The target is deoxyribodipyrimidine photo-lyase from the Bacillus cereus group.

Target sequence: MQNKIIVMFQKDFRLYDNPALFEAVQSGEVLPVYVQDETFSIGSAAKWWLRHAIMDVQKQLKALGSTLIIRKGNTQEEILSLIKQLDITAEYWNSCYDPDRLKSNQKMKMILEDKGIICKEFNSHL

Starting minibinder: HELTPEQRRKIRRIERRARRRQRKVFREFMRKQAKIVDDALNDPDDSEEIDKEFKRRQNELAEKYKRAQRKIRIVLLIKLMRVRNQ

A model of the two together, with the target as the first chain:
Amino acid sequence: MQNKIIVMFQKDFRLYDNPALFEAVQSGEVLPVYVQDETFSIGSAAKWWLRHAIMDVQKQLKALGSTLIIRKGNTQEEILSLIKQLDITAEYWNSCYDPDRLKSNQKMKMILEDKGIICKEFNSHL
Amino acid sequence: HELTPEQRRKIRRIERRARRRQRKVFREFMRKQAKIVDDALNDPDDSEEIDKEFKRRQNELAEKYKRAQRKIRIVLLIKLMRVRNQ
């Protein structure tokens, strides 16, 4: 069996035109993950849009025999827990240029690479 | 000592069967995960009690998955050792 790869969903909840997902599907078994982390505050209209986007992508993933894995809590803690519990070998994500997410992703990458996890960031230009 | 062609063939078969079992366990995990996620999305009560139960269900499922995979790996190791010794 092949690698188990987390594909992080952060802002763009779509399956089409998703470089991280596209590469992950070709590289191993994919775990689509979203972490609901309260340190990334969003407004009421954005929460409504986000919820509908999540429901829509979940419906699409289920049609393909997959699912989102939704965690609630600190992103670093939840991802590290998943890696240990599920024997994850890699984490892929699409670039997110929000300053707070940029810093979080950079810190996460350093921690994961130190633990031997393959990290790949893809340029998602819209 | 190097393995015989017959031993190598047995090892490949044993490994293939273990991978098939691991894949089945993974698919079952994803199916049960989907149920947990759907329940949360279709009834979005955000009380702390509901969040705690959601986390409990997810952790319980992950631990069951971990145990099932460990069992497959242990059985695989035992079978491989037997082939190498016989």

All structures and effects on binding described here are computed predictions, not measurements.

## Design 1

Q: The starting binder is the first reference, the design to beat. Its Arg19, on helix 1, rests against target Met1, and its loop residue Pro44 grazes target Arg51. What do the mutations R19N and P44A do?

A: The modelled interface is essentially unchanged, so the reference stays. Asn19 and Ala44 only brush those same partners, suggesting that neither original side chain contributes much here.

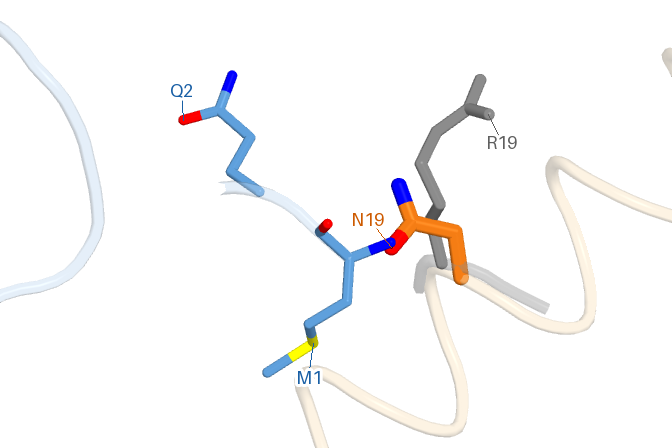
R19N near target Met1 and Gln2, with the old side chain gray, the new one orange and target residues blue. The close-ups each come from a single predicted structure, whose polar contacts are dashed; some don't hold up in repeat predictions, and the text doesn't count them.

## Design 2

Q: Binder Ala34, on helix 1, sits against target Thr67. How does A34H fare?

A: The modelled interface deteriorates, and the mutation is dropped. His34 hydrogen-bonds to target Gln58 and Thr67 and touches Lys62, but binder Asp38 loses its hydrogen bond to that glutamine and its salt bridge to that lysine. The ring probably displaces more useful interactions than it supplies.

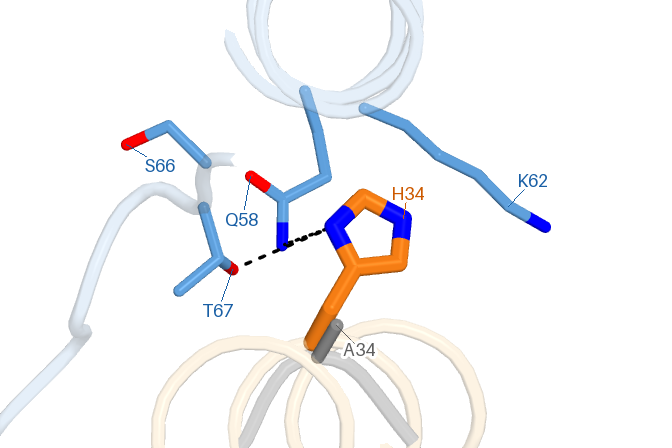
A34H beside target Gln58, Lys62 and Thr67.

## Design 3

Q: Binder Phe26, on helix 1, lies against target Glu29 and Leu31, while binder Gln58, on helix 2, hydrogen-bonds to the backbone of target Ile70. What follows from F26V and Q58R?

A: The modelled interface deteriorates sharply, and neither is kept. The binder cannot be placed reliably, so there are no contacts to interpret, and either mutation could be responsible.

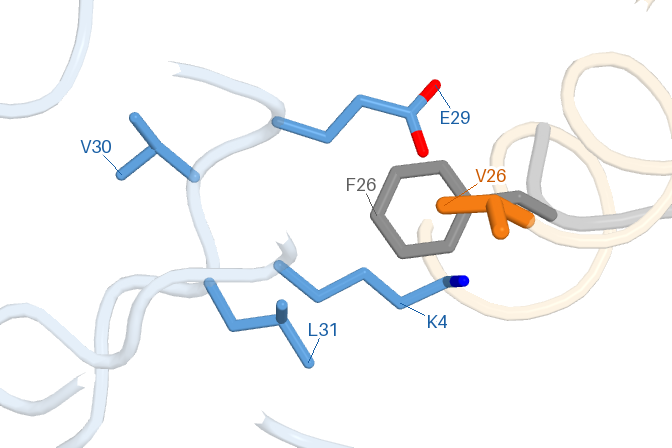
F26V, laid onto the earlier design's pose, near target Glu29 and Leu31.

## Design 4

Q: On helix 2, binder Lys66 skims target Lys84 and Gln85. What happens with K66T?

A: The modelled interface holds steady, and the reference stands. Thr66 hydrogen-bonds to the backbone of target Gln85, while binder Lys55 stops leaning on target Lys72. The gain and loss may cancel.

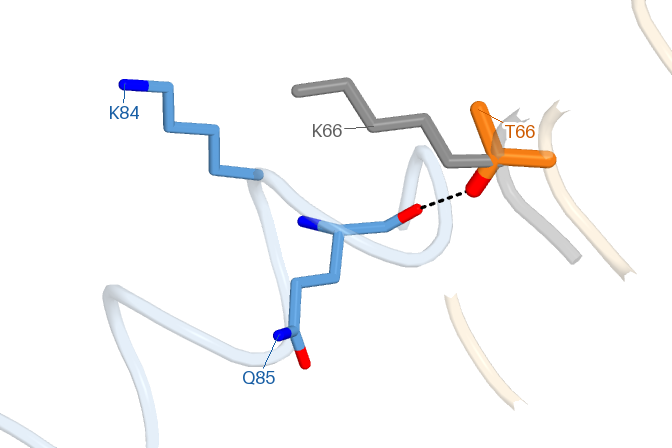
K66T beside target Lys84 and Gln85.

## Design 5

Q: Binder Asp51, on helix 2, forms a salt bridge with target Lys72. What does D51Y do?

A: It improves the modelled interface, and this design becomes the reference. Tyr51 lies along target Arg71 and Lys72, hydrogen-bonding to the latter's backbone. Binder Lys55 gains a salt bridge to target Glu78, although binder Phe54 loses its contacts. A broad ring against these long side chains may be worth more than the original charge pair.

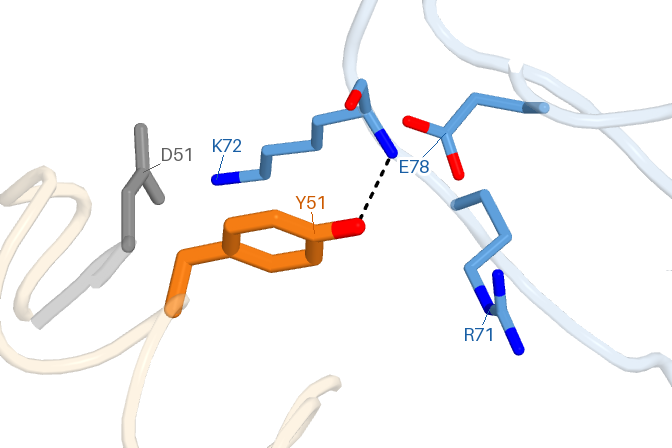
D51Y with target Arg71, Lys72 and Glu78.

## Design 6

Q: Binder Phe26 contacts target Glu29 and Leu31, Asp46 in the binder's loop pairs with target Lys72, and binder Gln58 now hydrogen-bonds to target Arg71. What comes of F26N, D46E and Q58E?

A: The modelled interface deteriorates severely, and all are discarded. No dependable binding arrangement emerges. As in design 3, losing the aromatic ring is a plausible cause, but binder position 58 changes both times too.

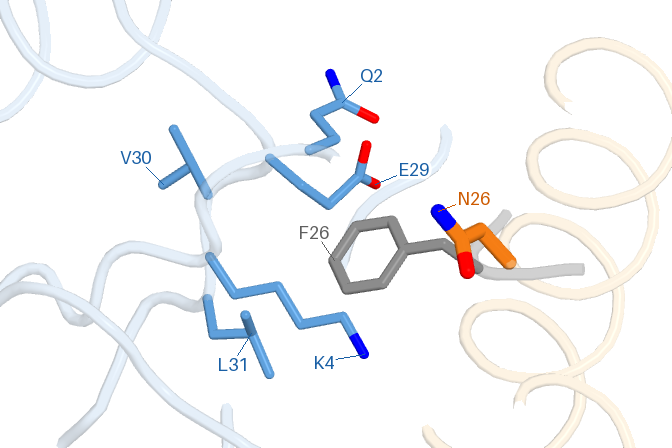
F26N near target Glu29, Val30 and Leu31.

## Design 7

Q: Binder Ala34 nestles against target Lys62 and Thr67, and binder Ala62, on helix 2, meets target Gln85. How do A34E and A62V fare?

A: A large deterioration of the modelled interface leaves the reference in place. Glu34 makes a salt bridge with target Lys62 but leaves Thr67. Val62 still meets target Gln85, yet binder Asn59 loses its hydrogen bond to it. Together with A34H, this hints that position 34 favors a small residue, though valine may share the blame.

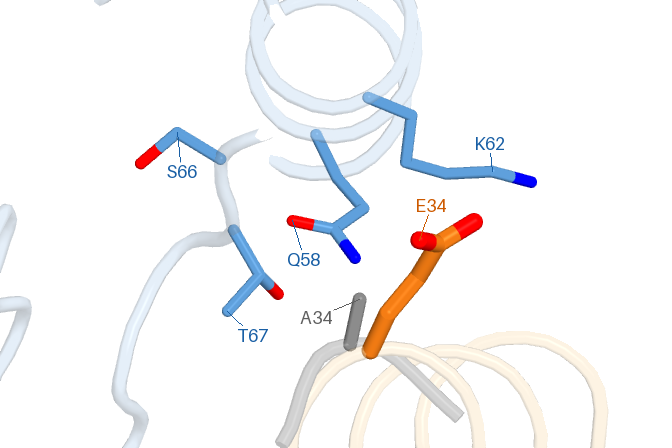
A34E beside target Gln58, Lys62 and Thr67.

## Design 8

Q: On helix 1, binder Gln22 grazes target Gln2, and binder Met30 presses against target Thr67. What is the effect of Q22K and M30A?

A: The modelled interface deteriorates greatly, so both are dropped. Lys22 remains peripheral and Ala30 contacts target Ser66. Binder Phe29 loses target Leu86, and binder Ala34 loses target Thr67. Removing methionine's nonpolar bulk may unsettle the helix, although that mutation is not tested alone.

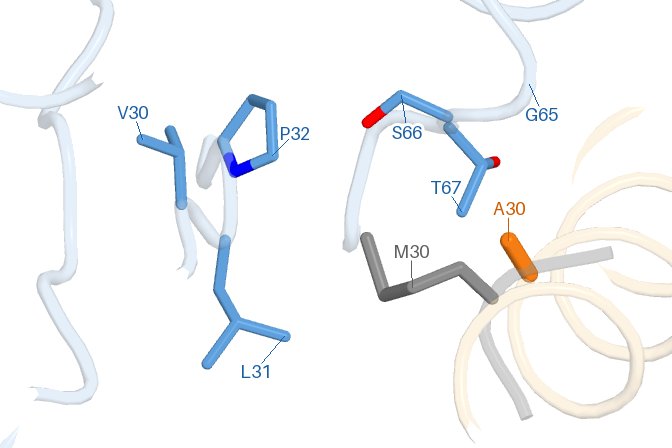
M30A among target Leu31, Ser66 and Thr67.

## Design 9

Q: Binder Asn59, on helix 2, hydrogen-bonds to target Gln85. What does N59T change?

A: The modelled interface deteriorates, and asparagine stays. Thr59 hardly reaches Gln85, and binder Tyr51 slips off target Arg71. New hydrogen bonds to the target backbone elsewhere do not compensate, suggesting that the amide's reach matters.

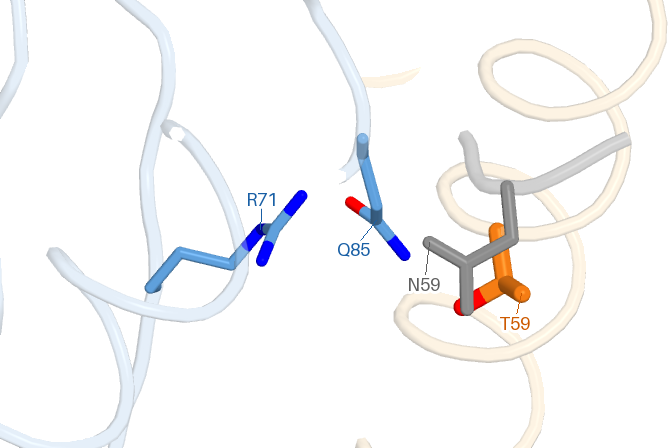
N59T with target Arg71 and Gln85.

## Design 10

Q: Binder Phe26 rests on target Glu29 and Leu31. What happens with F26Q alone?

A: The modelled interface deteriorates, so phenylalanine is retained. Gln26 keeps contact with Glu29 but not Leu31. A polar amide is probably a poor substitute for a ring beside this partly nonpolar strand.

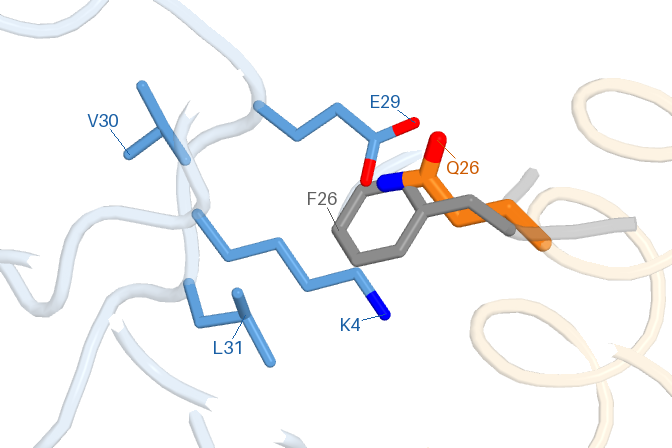
F26Q near target Glu29, Val30 and Leu31.

## Design 11

Q: Binder Lys55 pairs with target Glu78 near the like-charged Arg71, and binder Lys66 leans on target Gln85. What do K55R and K66I bring?

A: The modelled interface improves, and both join D51Y in the reference. Arg55 keeps the salt bridge and lies against target Arg71 despite their shared charge. Ile66 contacts target Leu86 and Asp87, and binder Arg73 pairs with that aspartate. Better packing at either mutated site could explain the gain.

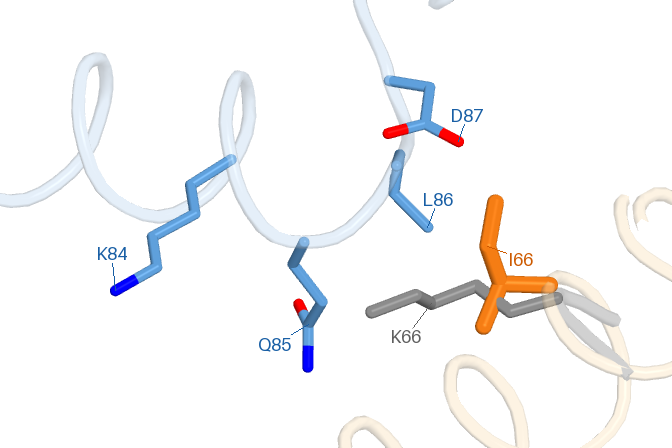
K66I beside target Gln85, Leu86 and Asp87.

## Design 12

Q: Binder Phe26 meets target Glu29 and Leu31. On helix 2, binder Tyr65 touches target Leu86, and binder Arg70 pairs with target Asp87. How do F26Y, Y65E and R70K fare?

A: The modelled interface deteriorates sharply, and none is kept. The binder docks differently: its Tyr26 moves to target Lys62, its Glu65 to target Leu31, Ser66 and Thr67, and its Lys70 toward target Glu29. Putting a charge where a ring met leucine may disfavor the original arrangement, but the effects cannot be separated.

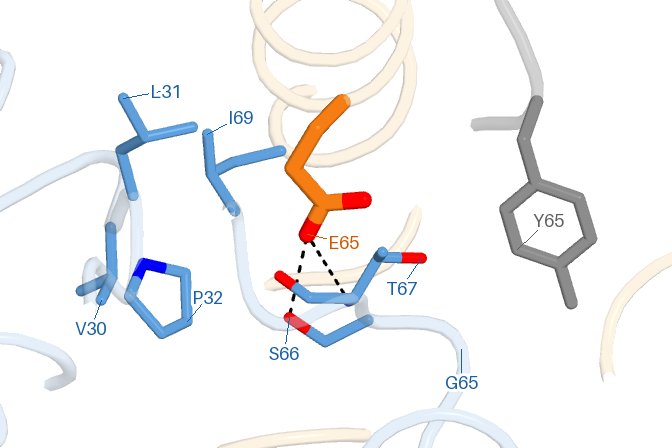
Y65E near target Leu31, Ser66 and Thr67, with the old binder laid onto the new pose.

## Design 13

Q: Binder Gln22 skims target Met1. On helix 2, binder Phe54 contacts target Ile70, while binder Gln69 has no consistent partner. What results from Q22L, F54N and Q69D?

A: Together they improve the modelled interface and enter the reference. Asp69 forms a salt bridge with target Lys4, despite target Asp87 nearby. Leu22 only brushes target Gln2, and Asn54 makes no lasting contact. Binder Arg23 now pairs with target Glu29, and binder Phe26 shifts from target Leu31 to Val30. The new charge pairs may outweigh the lost packing, though no single mutation can be credited.

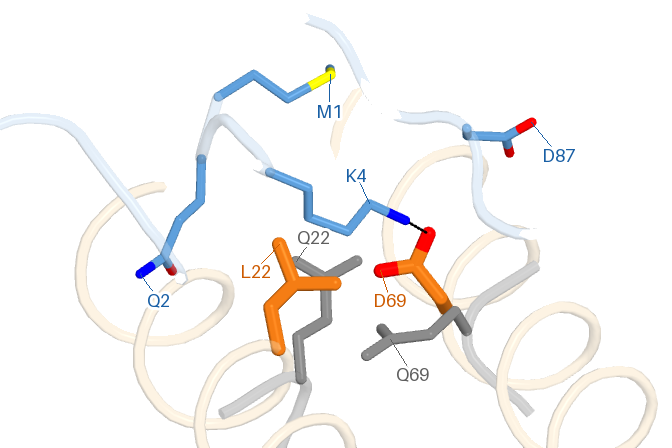
Q69D and Q22L with target Met1, Gln2, Lys4 and Asp87.

## Design 14

Q: Binder Met30 now touches target Leu31 and Thr67. What does M30L do?

A: The modelled interface stays much the same, and the reference keeps methionine. Leu30 contacts target Ser66 and Thr67, while binder Phe26 regains target Leu31. Leucine apparently supplies enough nonpolar bulk here.

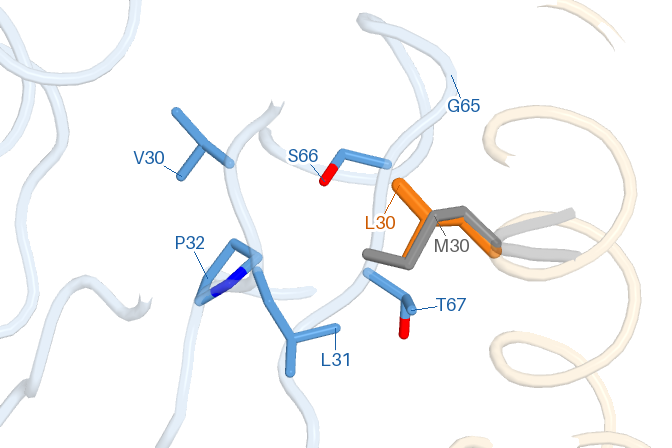
M30L among target Leu31, Ser66 and Thr67.

## Design 15

Q: Binder Asn42, on helix 1, grazes target Met55. Binder Tyr51 lies against target Lys72 and hydrogen-bonds to its backbone, and binder Asp69 pairs with target Lys4. What follows from N42I, Y51F and D69E?

A: The modelled interface deteriorates, and all are dropped. Ile42 just reaches target Arg51, and Glu69 preserves the salt bridge. Phe51 still touches target Lys72 but, lacking a hydroxyl, loses the hydrogen bond. That is a plausible cause, though not an isolated one.

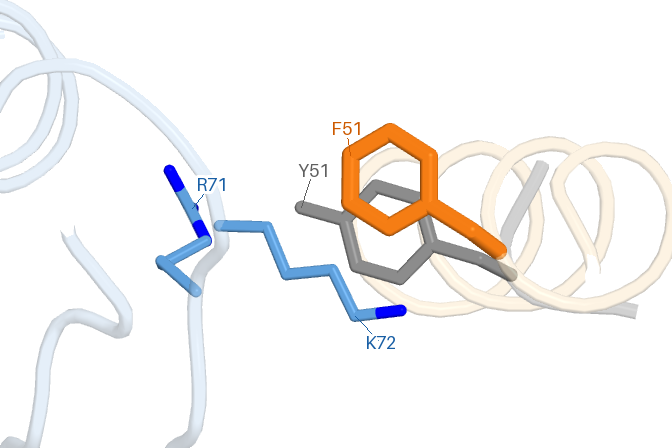
Y51F beside target Arg71 and Lys72.

## Design 16

Q: Binder Arg23, on helix 1, forms a salt bridge with target Glu29. What happens with R23G?

A: Little changes in the modelled interface, and the reference stands. Gly23 scarcely contacts Glu29, so the salt bridge appears dispensable, perhaps because water competes for both charges.

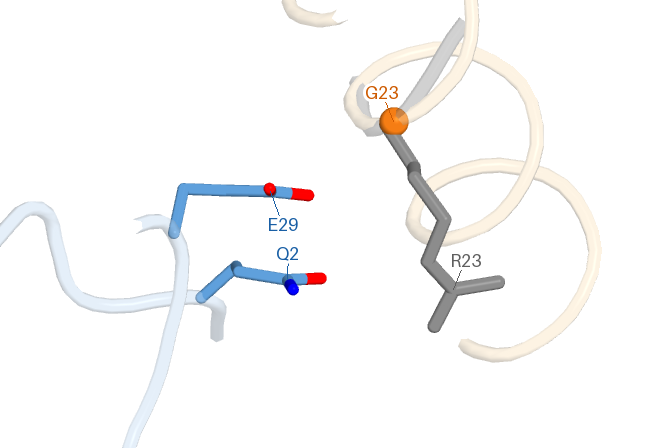
R23G near target Gln2 and Glu29.

## The final design

Design 13 is the best overall, carrying Q22L, D51Y, F54N, K55R, K66I and Q69D. Its modelled interface is confidently predicted and greatly improved over the start.

Final sequence: HELTPEQRRKIRRIERRARRRLRKVFREFMRKQAKIVDDALNDPDDSEEIYKENRRRQNELAEKYIRADRKIRIVLLIKLMRVRNQ

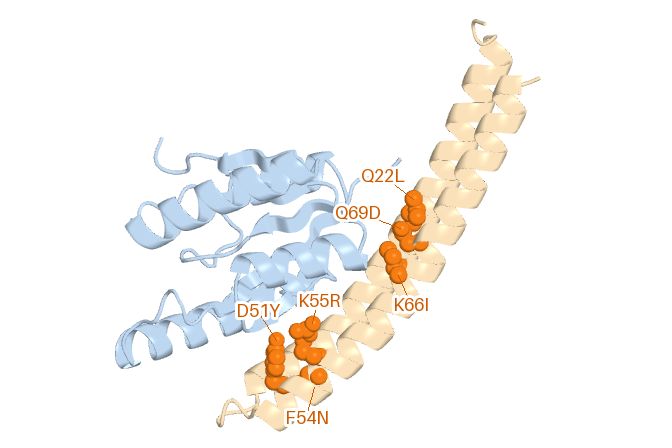
The final complex, with the target pale blue, the binder pale orange and side chains that differ from the start as orange spheres.

## What this target wants

On binder helix 1, the predictions favor phenylalanine at 26 against the target's Glu29 to Leu31 strand, and methionine or leucine at 30 near target Thr67. Alanine at 34 seems to leave room for binder Asp38 to engage target Gln58 and Lys62.

On helix 2, they favor tyrosine at 51 to bond with the backbone of target Lys72, and asparagine at 59 to reach target Gln85. Combined mutations also support arginine at 55 by target Glu78, isoleucine at 66 and a retained tyrosine at 65 by target Leu86, and aspartate at 69 by target Lys4.

The predictions argue against a polar amide at 26, larger residues at 34, threonine at 59 and, less certainly, alanine at 30 or a negative charge at 65. An added hydrogen bond or salt bridge is not expected to help if it displaces better contacts.